# Fitting a minibinder to a YwqK family antitoxin

How do you cover a greasy patch that is ringed with charge? This site on a YwqK family antitoxin from Flavobacteriales mixes leucines and aromatic rings with glutamates, arginines and exposed loop backbone. A binder has to displace water from the former while leaving the latter with suitable partners.

The target sequence is: MALRELSAISLLLLSLISCNPAEQKKMIRYRLEDIRLENKNGMVFYRGRPFSGIVFSFYPGTEDTAEVIGFRKGREHGEWRKFFPGGKRSAQRFFDGGTKVKTMKEWWDNGHLKVSGSFLKGENNGEYKEWNKNGMLIRDMHYRLGYEEGSQKQFYDNGKIRSNYMMKNGKRYGLLGTKNCVNVTDRIFQK

The starting design, a helical minibinder of 65 residues, is: DEEIIRYFRERWDRPPRRRSREGEEAFEELLSDLQAAIERSDDALLSLFLRQLEIEMLRNEKANQ

The two are predicted to dock like this:
């Protein structure tokens, strides 16, 4: 696992956490290196109680921030950020009571966007996109509560279309609503 | 992921060994917390508990030098 992030995030953490005074009073910051958290059936505990707070950590032997994550009453809450060594952001995701919400993003170490996806009630919902290291779109997918729904496009690195189909109520159609020769169901049944 | 668990067990068992009973218990607890995160397929918990275990592994290795 490549855990590479910048130490400058400590300043961003302070800034982000303190933008709402009420949340600031509820969000004690902890350095992971200084505490011991326990995982009890997916709920995080600190000193025997469900954990509430912000945890941050550094890459070993450095002051480069690797990860920052918030918890409320033992479940992921608020923002989860990861960084490459040297400080560029690598991932961002949001939680509400352990449930994925809002938009997740991942970046290449050159700063180009790698993944962007929207969540509702913990499931992919709305747009999902992927880009290669050169910033070229390679996937443009749509989801409705975890299932593909709507336009689904994939591209080669040179921008040429690789697949282009529509999903409607679990059925796959070609570019203009005609059924594609490649059937996802056939691949599943062959296994 | 069983490969991740095996990796940490092999690394923990690597000579030289100067571990107390308390150290062995702490390692097993940390490994158990990681296992639970893997079983739940929770990426954020997996990342967090992997990092917590790595911190302890590095401390143990440094103390054994």
């Amino acid at each position: 696992m490549a855990l590479r992030e910048l130490s400058a995030i400590s300043l961003l953490l302070l800034s982000l956490i303190s933008c709402n005074p009420a949340e600031q009073k509820k969000m004690i910051r902890y350095r992971l290196e200084d505490i011991r958290l326990e995982n009890k059936n997916g709920m995080v505990f600190y000193r025997g109680r469900p954990f509430s707070g912000i945890v941050f950590s550094f890459y070993p032997g450095t002051e480069d921030t690797a990860e920052v994550i918030g918890f409320r009453k033992g479940r992921e809450h608020g923002e989860w950020r990861k960084f490459f060594p040297g400080g560029k952001r690598s991932a961002q995701r949001f939680f509400d009571g352990g449930t994925k919400v809002k938009t997740m993003k991942e970046w290449w170490d050159n700063g180009h966007l790698k993944v962007s996806g929207s969540f509702l009630k913990g499931e992919n919902n709305g747009e999902y996109k992927e880009w290669n290291k050169n910033g070229m779109l390679i996937r443009d997918m749509h989801y409705r509560l975890g299932y593909e729904e709507g336009s689904q496009k994939q591209f080669y690195d040179n921008g040429k279309i690789r697949s282009n189909y529509m999903m409607k109520n679990g059925k796959r159609y070609g570019l203009l609503g005609t059924k594609n020769c490649v059937n996802v169901t056939d691949r599943i049944f062959q296994k | 992921d069983e490969e991740i668990i095996r990796y940490f067990r092999e690394r923990w068992d690597r000579p030289p060994r100067r571990r107390s009973r308390e150290g062995e218990e702490a390692f097993e607890e940390l490994l158990s917390d990681l296992q639970a995160a893997i079983e739940r397929s929770d990426d954020a918990l997996l990342s967090l508990f992997l990092r917590q275990l790595e911190i302890e592994m590095l401390r143990n290795e440094k103390a054994n030098q």

Every structure and outcome here is computed rather than measured, reflecting how a predictive model rates each interface. Each round makes swaps in the binder and compares the result with the parent, the best design so far.

## Round 1: E29->G

E29, on the binder's second helix, just grazes target R36. What is the predicted effect of glycine on binding?

None. G29 makes no lasting contact, which suggests that the glancing touch is worth little. The parent stays.

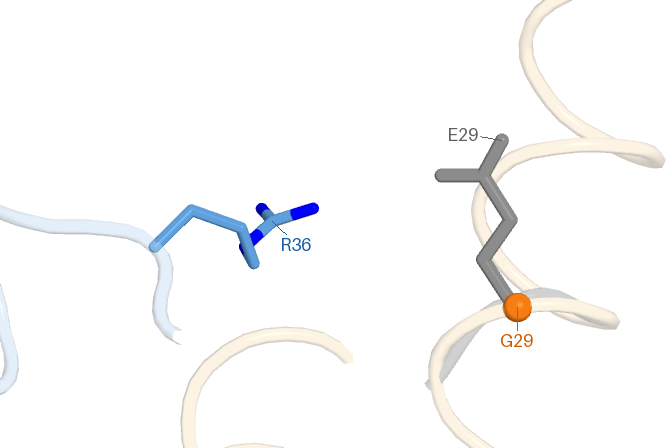
E29->G beside target R36, with the old side chain in gray, the new one in orange and the target's residues in blue. The close-ups each come from a single predicted structure, whose polar contacts are dashed; the text counts only contacts that most of the models share.

## Round 2: D1->N, E3->A, E10->A and E29->Q

D1 at the binder's tip and E3 and E10 on helix 1 have no regular target partners, while E29 brushes target R36. Is neutralizing all four a gain or a loss?

Seemingly a wash in the model. None of the replacements engages the target, so these charges look incidental, and the swaps are dropped.

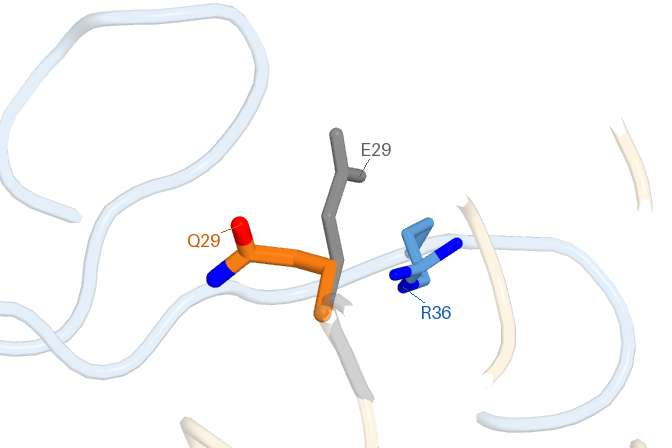
E29->Q with target R36.

## Round 3: K62->A

K62 lies late in helix 3, off the interface. Does binding get better or worse with alanine?

Most likely neither, by prediction. A62 is equally uninvolved, and the parent stands.

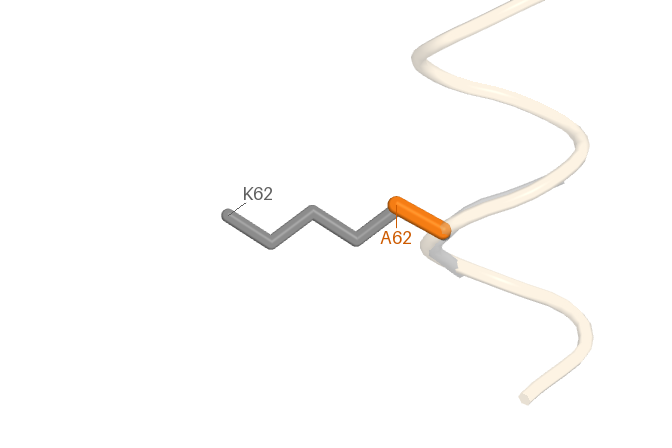
K62->A, with no target residue near enough to draw.

## Round 4: D33->S

D33 on helix 2 rests against target E38 and N39, sharing backbone-mediated hydrogen bonds with the latter. What is the forecast for serine?

Improvement. S33 keeps those bonds and leaves target E38, plausibly relieving repulsion between two acids. Elsewhere, binder L45 gains target V44 and binder Q52 bonds to the backbone of target I35, while binder L30, L48 and F49 lose some packing. This variant becomes the parent.

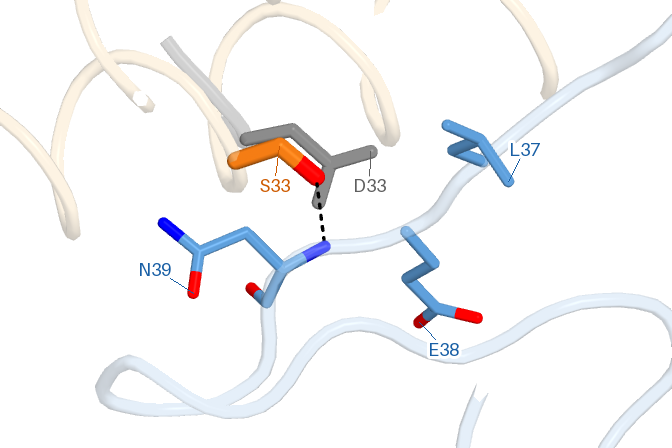
D33->S with target L37, E38 and N39.

## Round 5: Q52->H

Q52 on helix 3 leans on target L32 and hydrogen-bonds to the backbone of target I35 and L37. Would you call histidine a gain or a loss?

A large predicted loss. The model cannot place the binder reliably, leaving no contacts to explain why. Perhaps, in this parent, a rigid ring struggles to mimic the flexible amide. Q52 stays.

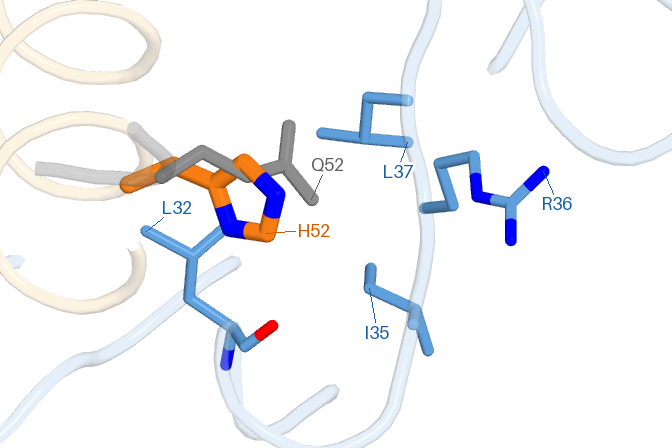
Q52->H laid onto the parent's pose, with target L32, I35, R36 and L37.

## Round 6: D43->Q, S47->Y, Q52->F and R59->S

All four sit on helix 3. D43 forms a salt bridge with target R93, S47 hydrogen-bonds to target E67 and K82, and both touch target W80. Binder Q52 bonds to the target backbone at I35 and L37, as binder R59 does at E33. Is binding expected to get better or worse?

Far worse, most likely, and no convincing bound arrangement emerges. Phenylalanine cannot supply glutamine's hydrogen bonds, and tyrosine may crowd serine's spot, but no single swap can be blamed. The parent is kept.

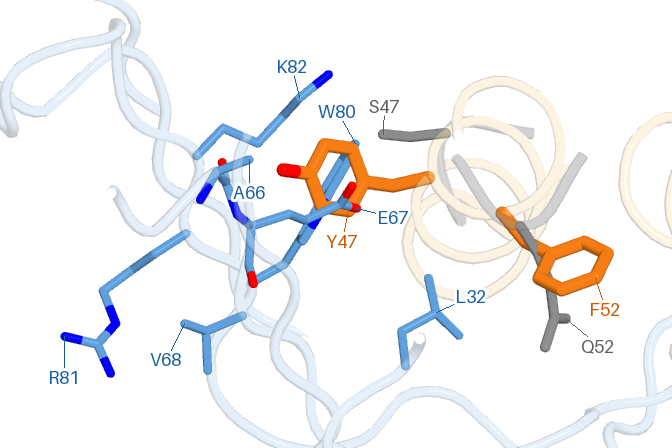
Q52->F and S47->Y laid onto the parent's pose, with target residues including L32, E67, W80 and K82.

## Round 7: A44->S

A44 on helix 3 nestles against target E76, W80 and F95. What change in binding is predicted with serine?

None. S44 keeps these neighbors and adds a hydrogen bond to target E76, while binder D43 slips off target W80. The bond may only repay the cost of stripping water from the hydroxyl. The parent stays.

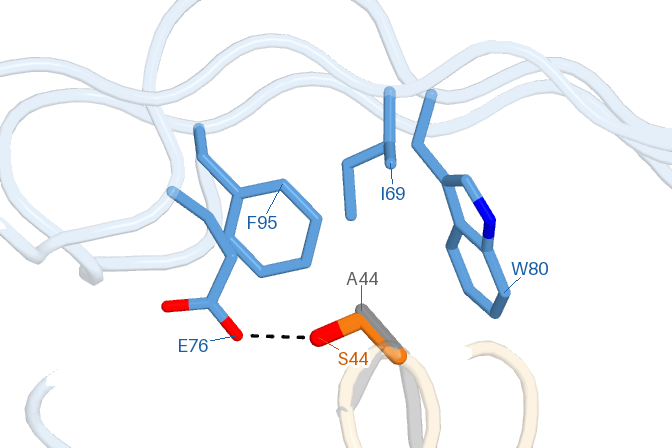
A44->S among target I69, E76, W80 and F95.

## Round 8: P15->I, A36->T, A44->S and Q52->H

P15 sits in a loop off the interface, and A36 on helix 2 skims target N39 and N41. Binder A44 meets target E76, W80 and F95, while binder Q52 touches target L32 and bonds to the nearby backbone. Is the set a gain or a loss?

Seemingly a gain, as modelled, and all four swaps enter the parent. I15 makes no lasting contact, T36 settles against target N39 and N41, and S44 bonds to target E76. H52 preserves the backbone bonds to target I35 and L37 and presses against target L32 and L37.

Alone, A44->S is predicted to be neutral and Q52->H very damaging, so context matters. The larger T36 might steady a pose that accommodates histidine, but nothing separates its contribution from the others.

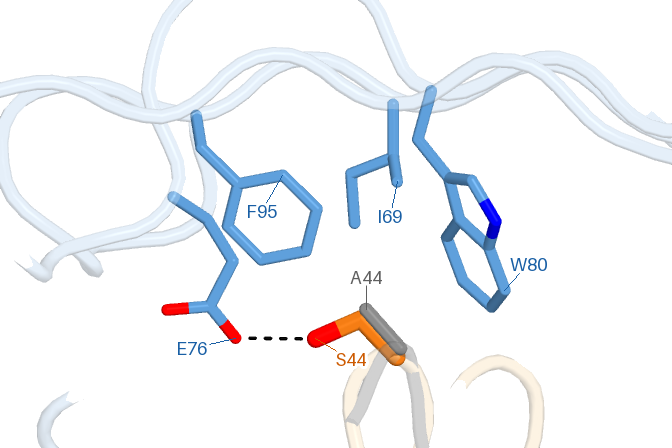
A44->S, one of this round's swaps, with target I69, E76, W80 and F95.

## Round 9: E29->D

In this parent, E29 forms a salt bridge with target R36 and lies near the like-charged target E38. What, is the computed effect of shortening it?

None. D29 loses the bridge and remains near target E38, which suggests that the bridge adds little. E29 is retained.

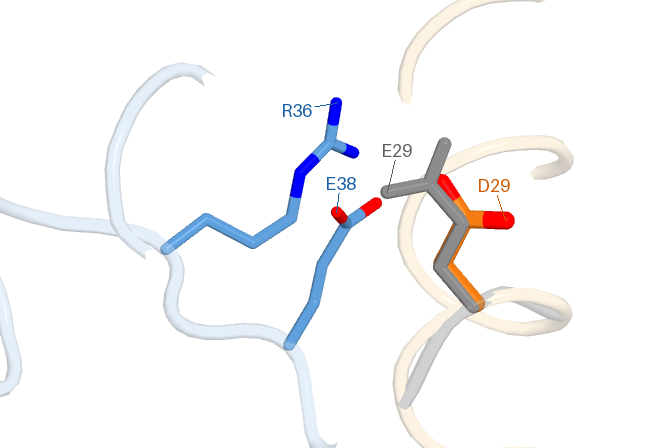
E29->D with target R36 and E38.

## Round 10: R51->Y

R51 on helix 3 lies across target L32, S57, A66 and E67, pairing its charge with E67 despite target K82 nearby. With tyrosine here, does binding to the target get worse or better?

Worse, the model predicts. Y51 touches only target A66 and E67, and binder S47 loses target W80. A stiff, neutral ring probably replaces neither arginine's reach nor its salt bridge. R51 stays.

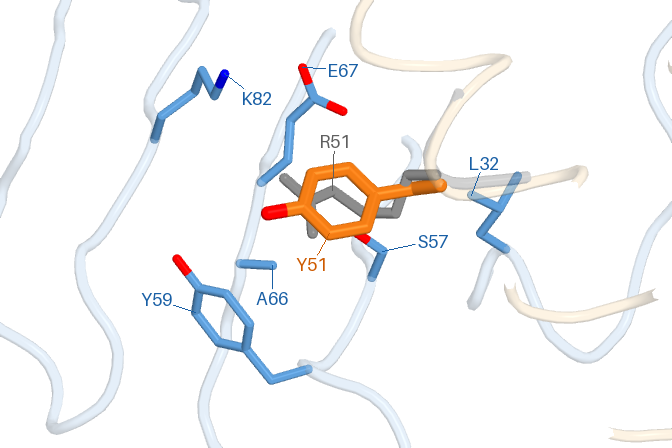
R51->Y with target L32, S57, Y59, A66, E67 and K82.

## Round 11: E25->D

E25 on helix 2 has no consistent target partner. Would a shorter acid be a gain or a loss?

Apparently neither, as computed. D25 also stays clear, and although binder E29 now touches target E38, the parent stands.

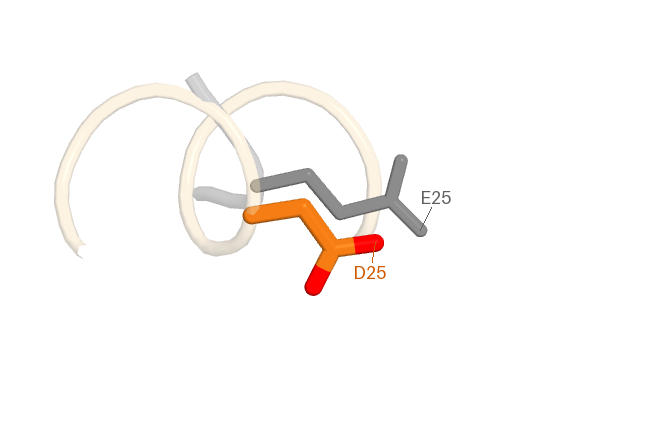
E25->D, with no target residue close enough to show.

## Round 12: E29->S

E29 pairs with target R36 while sitting near target E38. Which word describes serine's predicted effect?

None. S29 gives up the salt bridge and hydrogen-bonds to target E38, which may be an even trade at an undemanding position. The swap is dropped.

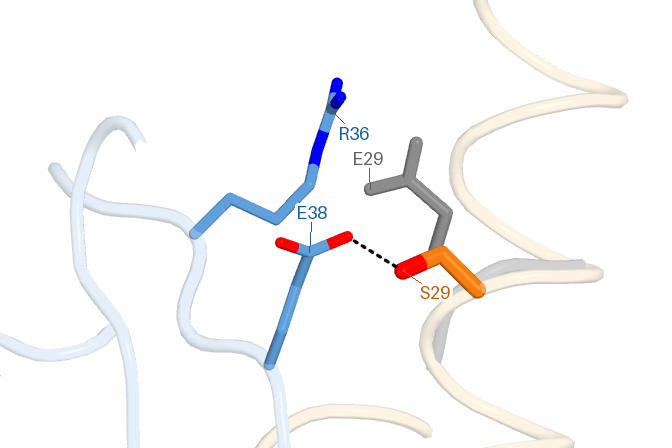
E29->S with target R36 and E38.

## Round 13: D43->E

D43, at the start of helix 3, forms a salt bridge with target R93. Is a longer acid better or worse?

Most likely neither, in the model. E43 keeps the bridge and reaches target W80, a contact that seems to add little. The parent is unchanged.

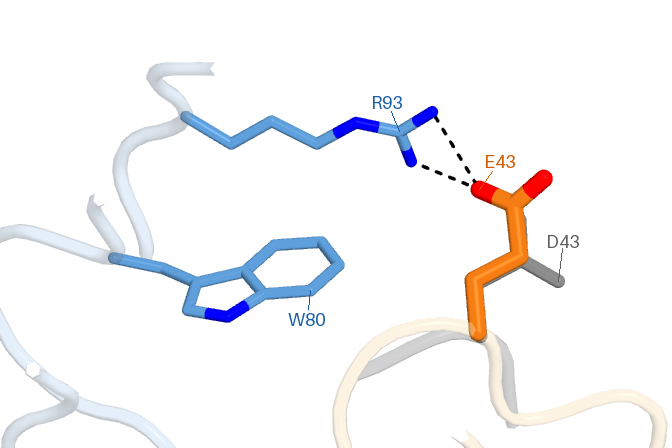
D43->E with target W80 and R93.

## Round 14: N64->D

N64, near the binder's C-terminus, does not engage the target. Is adding a charge a gain or a loss?

A predicted wash. D64 finds no partner either, presumably remaining in solvent, and is not kept.

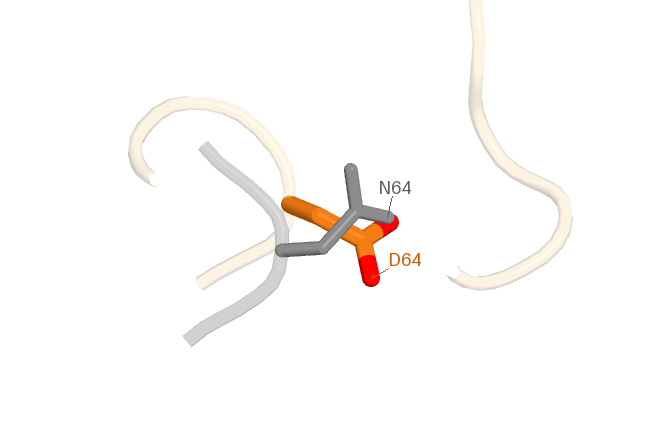
N64->D, with no target residue within drawing range.

## Round 15: D42->N

D42, in the loop before helix 3, lightly brushes target G42. What binding change is expected from the amide?

None. N42 hydrogen-bonds to target E76, binder R40 is no longer close to the like-charged target R75, and binder S47 loses target W80. These small shifts may cancel, and the parent stays.

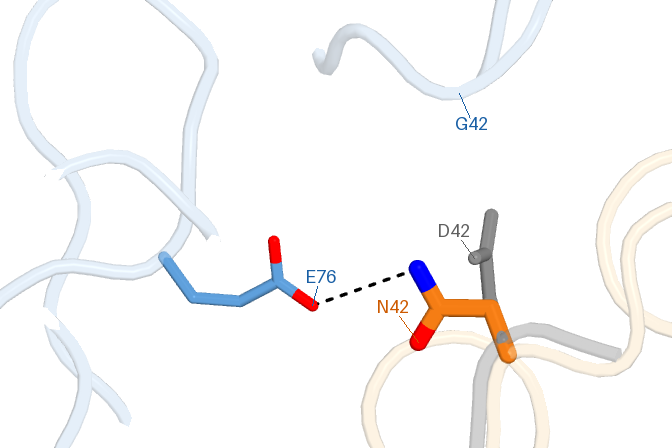
D42->N with target G42 and E76.

## Round 16: D43->Q, L45->E, F49->S and R51->Y

On helix 3, D43 and R51 form salt bridges with target R93 and E67, respectively. Binder L45 tucks against target G42, V44, F71 and E76, and binder F49 covers target L37, E38 and N39. Does binding get better or worse?

Far worse, by prediction, with no dependable placement of the binder. Putting an acid beside target E76, removing an aromatic ring and neutralizing two charges could all contribute. Only R51->Y has been tried alone, with a smaller loss. None is carried forward.

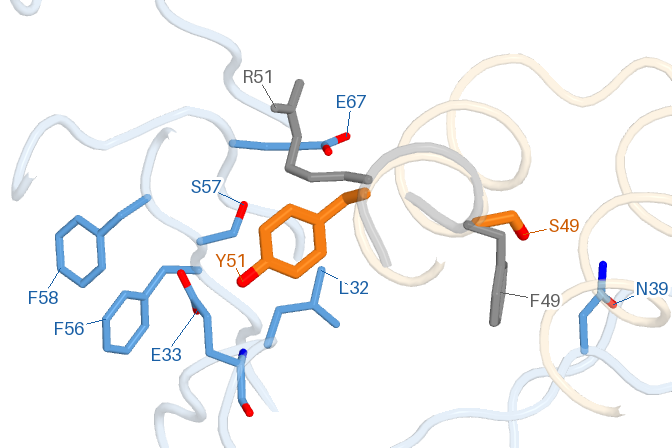
R51->Y and F49->S laid onto the parent's pose, with target residues including L32, N39, S57 and E67.

## The resulting design

The best design comes from round 8 and carries P15->I, D33->S, A36->T, A44->S and Q52->H. Its interface is confidently modelled, and its predicted binding is far better than the starting design's.

Its sequence is: DEEIIRYFRERWDRIPRRRSREGEEAFEELLSSLQTAIERSDDSLLSLFLRHLEIEMLRNEKANQ

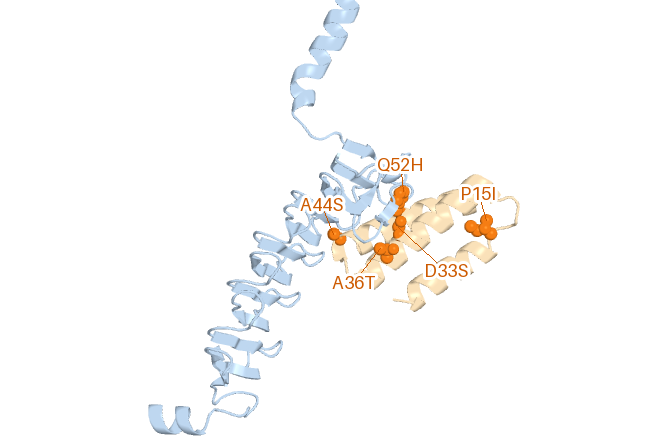
The final complex, with the target in pale blue, the binder in pale orange and side chains that differ from the start as orange spheres.

## What this target wants

The predictions favor an interface carried by the binder's helix 3, with hydrophobic L45, L48, F49 and I55 covering target L32, L37, V44 and F71. Around them, an acid at binder position 43 meets target R93, a small hydroxyl at 47 bonds to target E67 and K82, and arginine at 51 pairs with target E67. Position 52 appears to need hydrogen bonds to the target backbone, from glutamine or, with the accompanying swaps, histidine.

On helix 2, the predictions favor serine over aspartate at position 33, near target E38 and N39. Threonine at 36 fits too, although its own benefit is unproven. Position 29 tolerates every replacement tried, and extra hydrogen bonds from 42 or 44 bring no predicted gain alone.

The predictions argue against tyrosine at 51, histidine at 52 by itself, and combinations that strip several of helix 3's hydrophobic or polar contacts at once.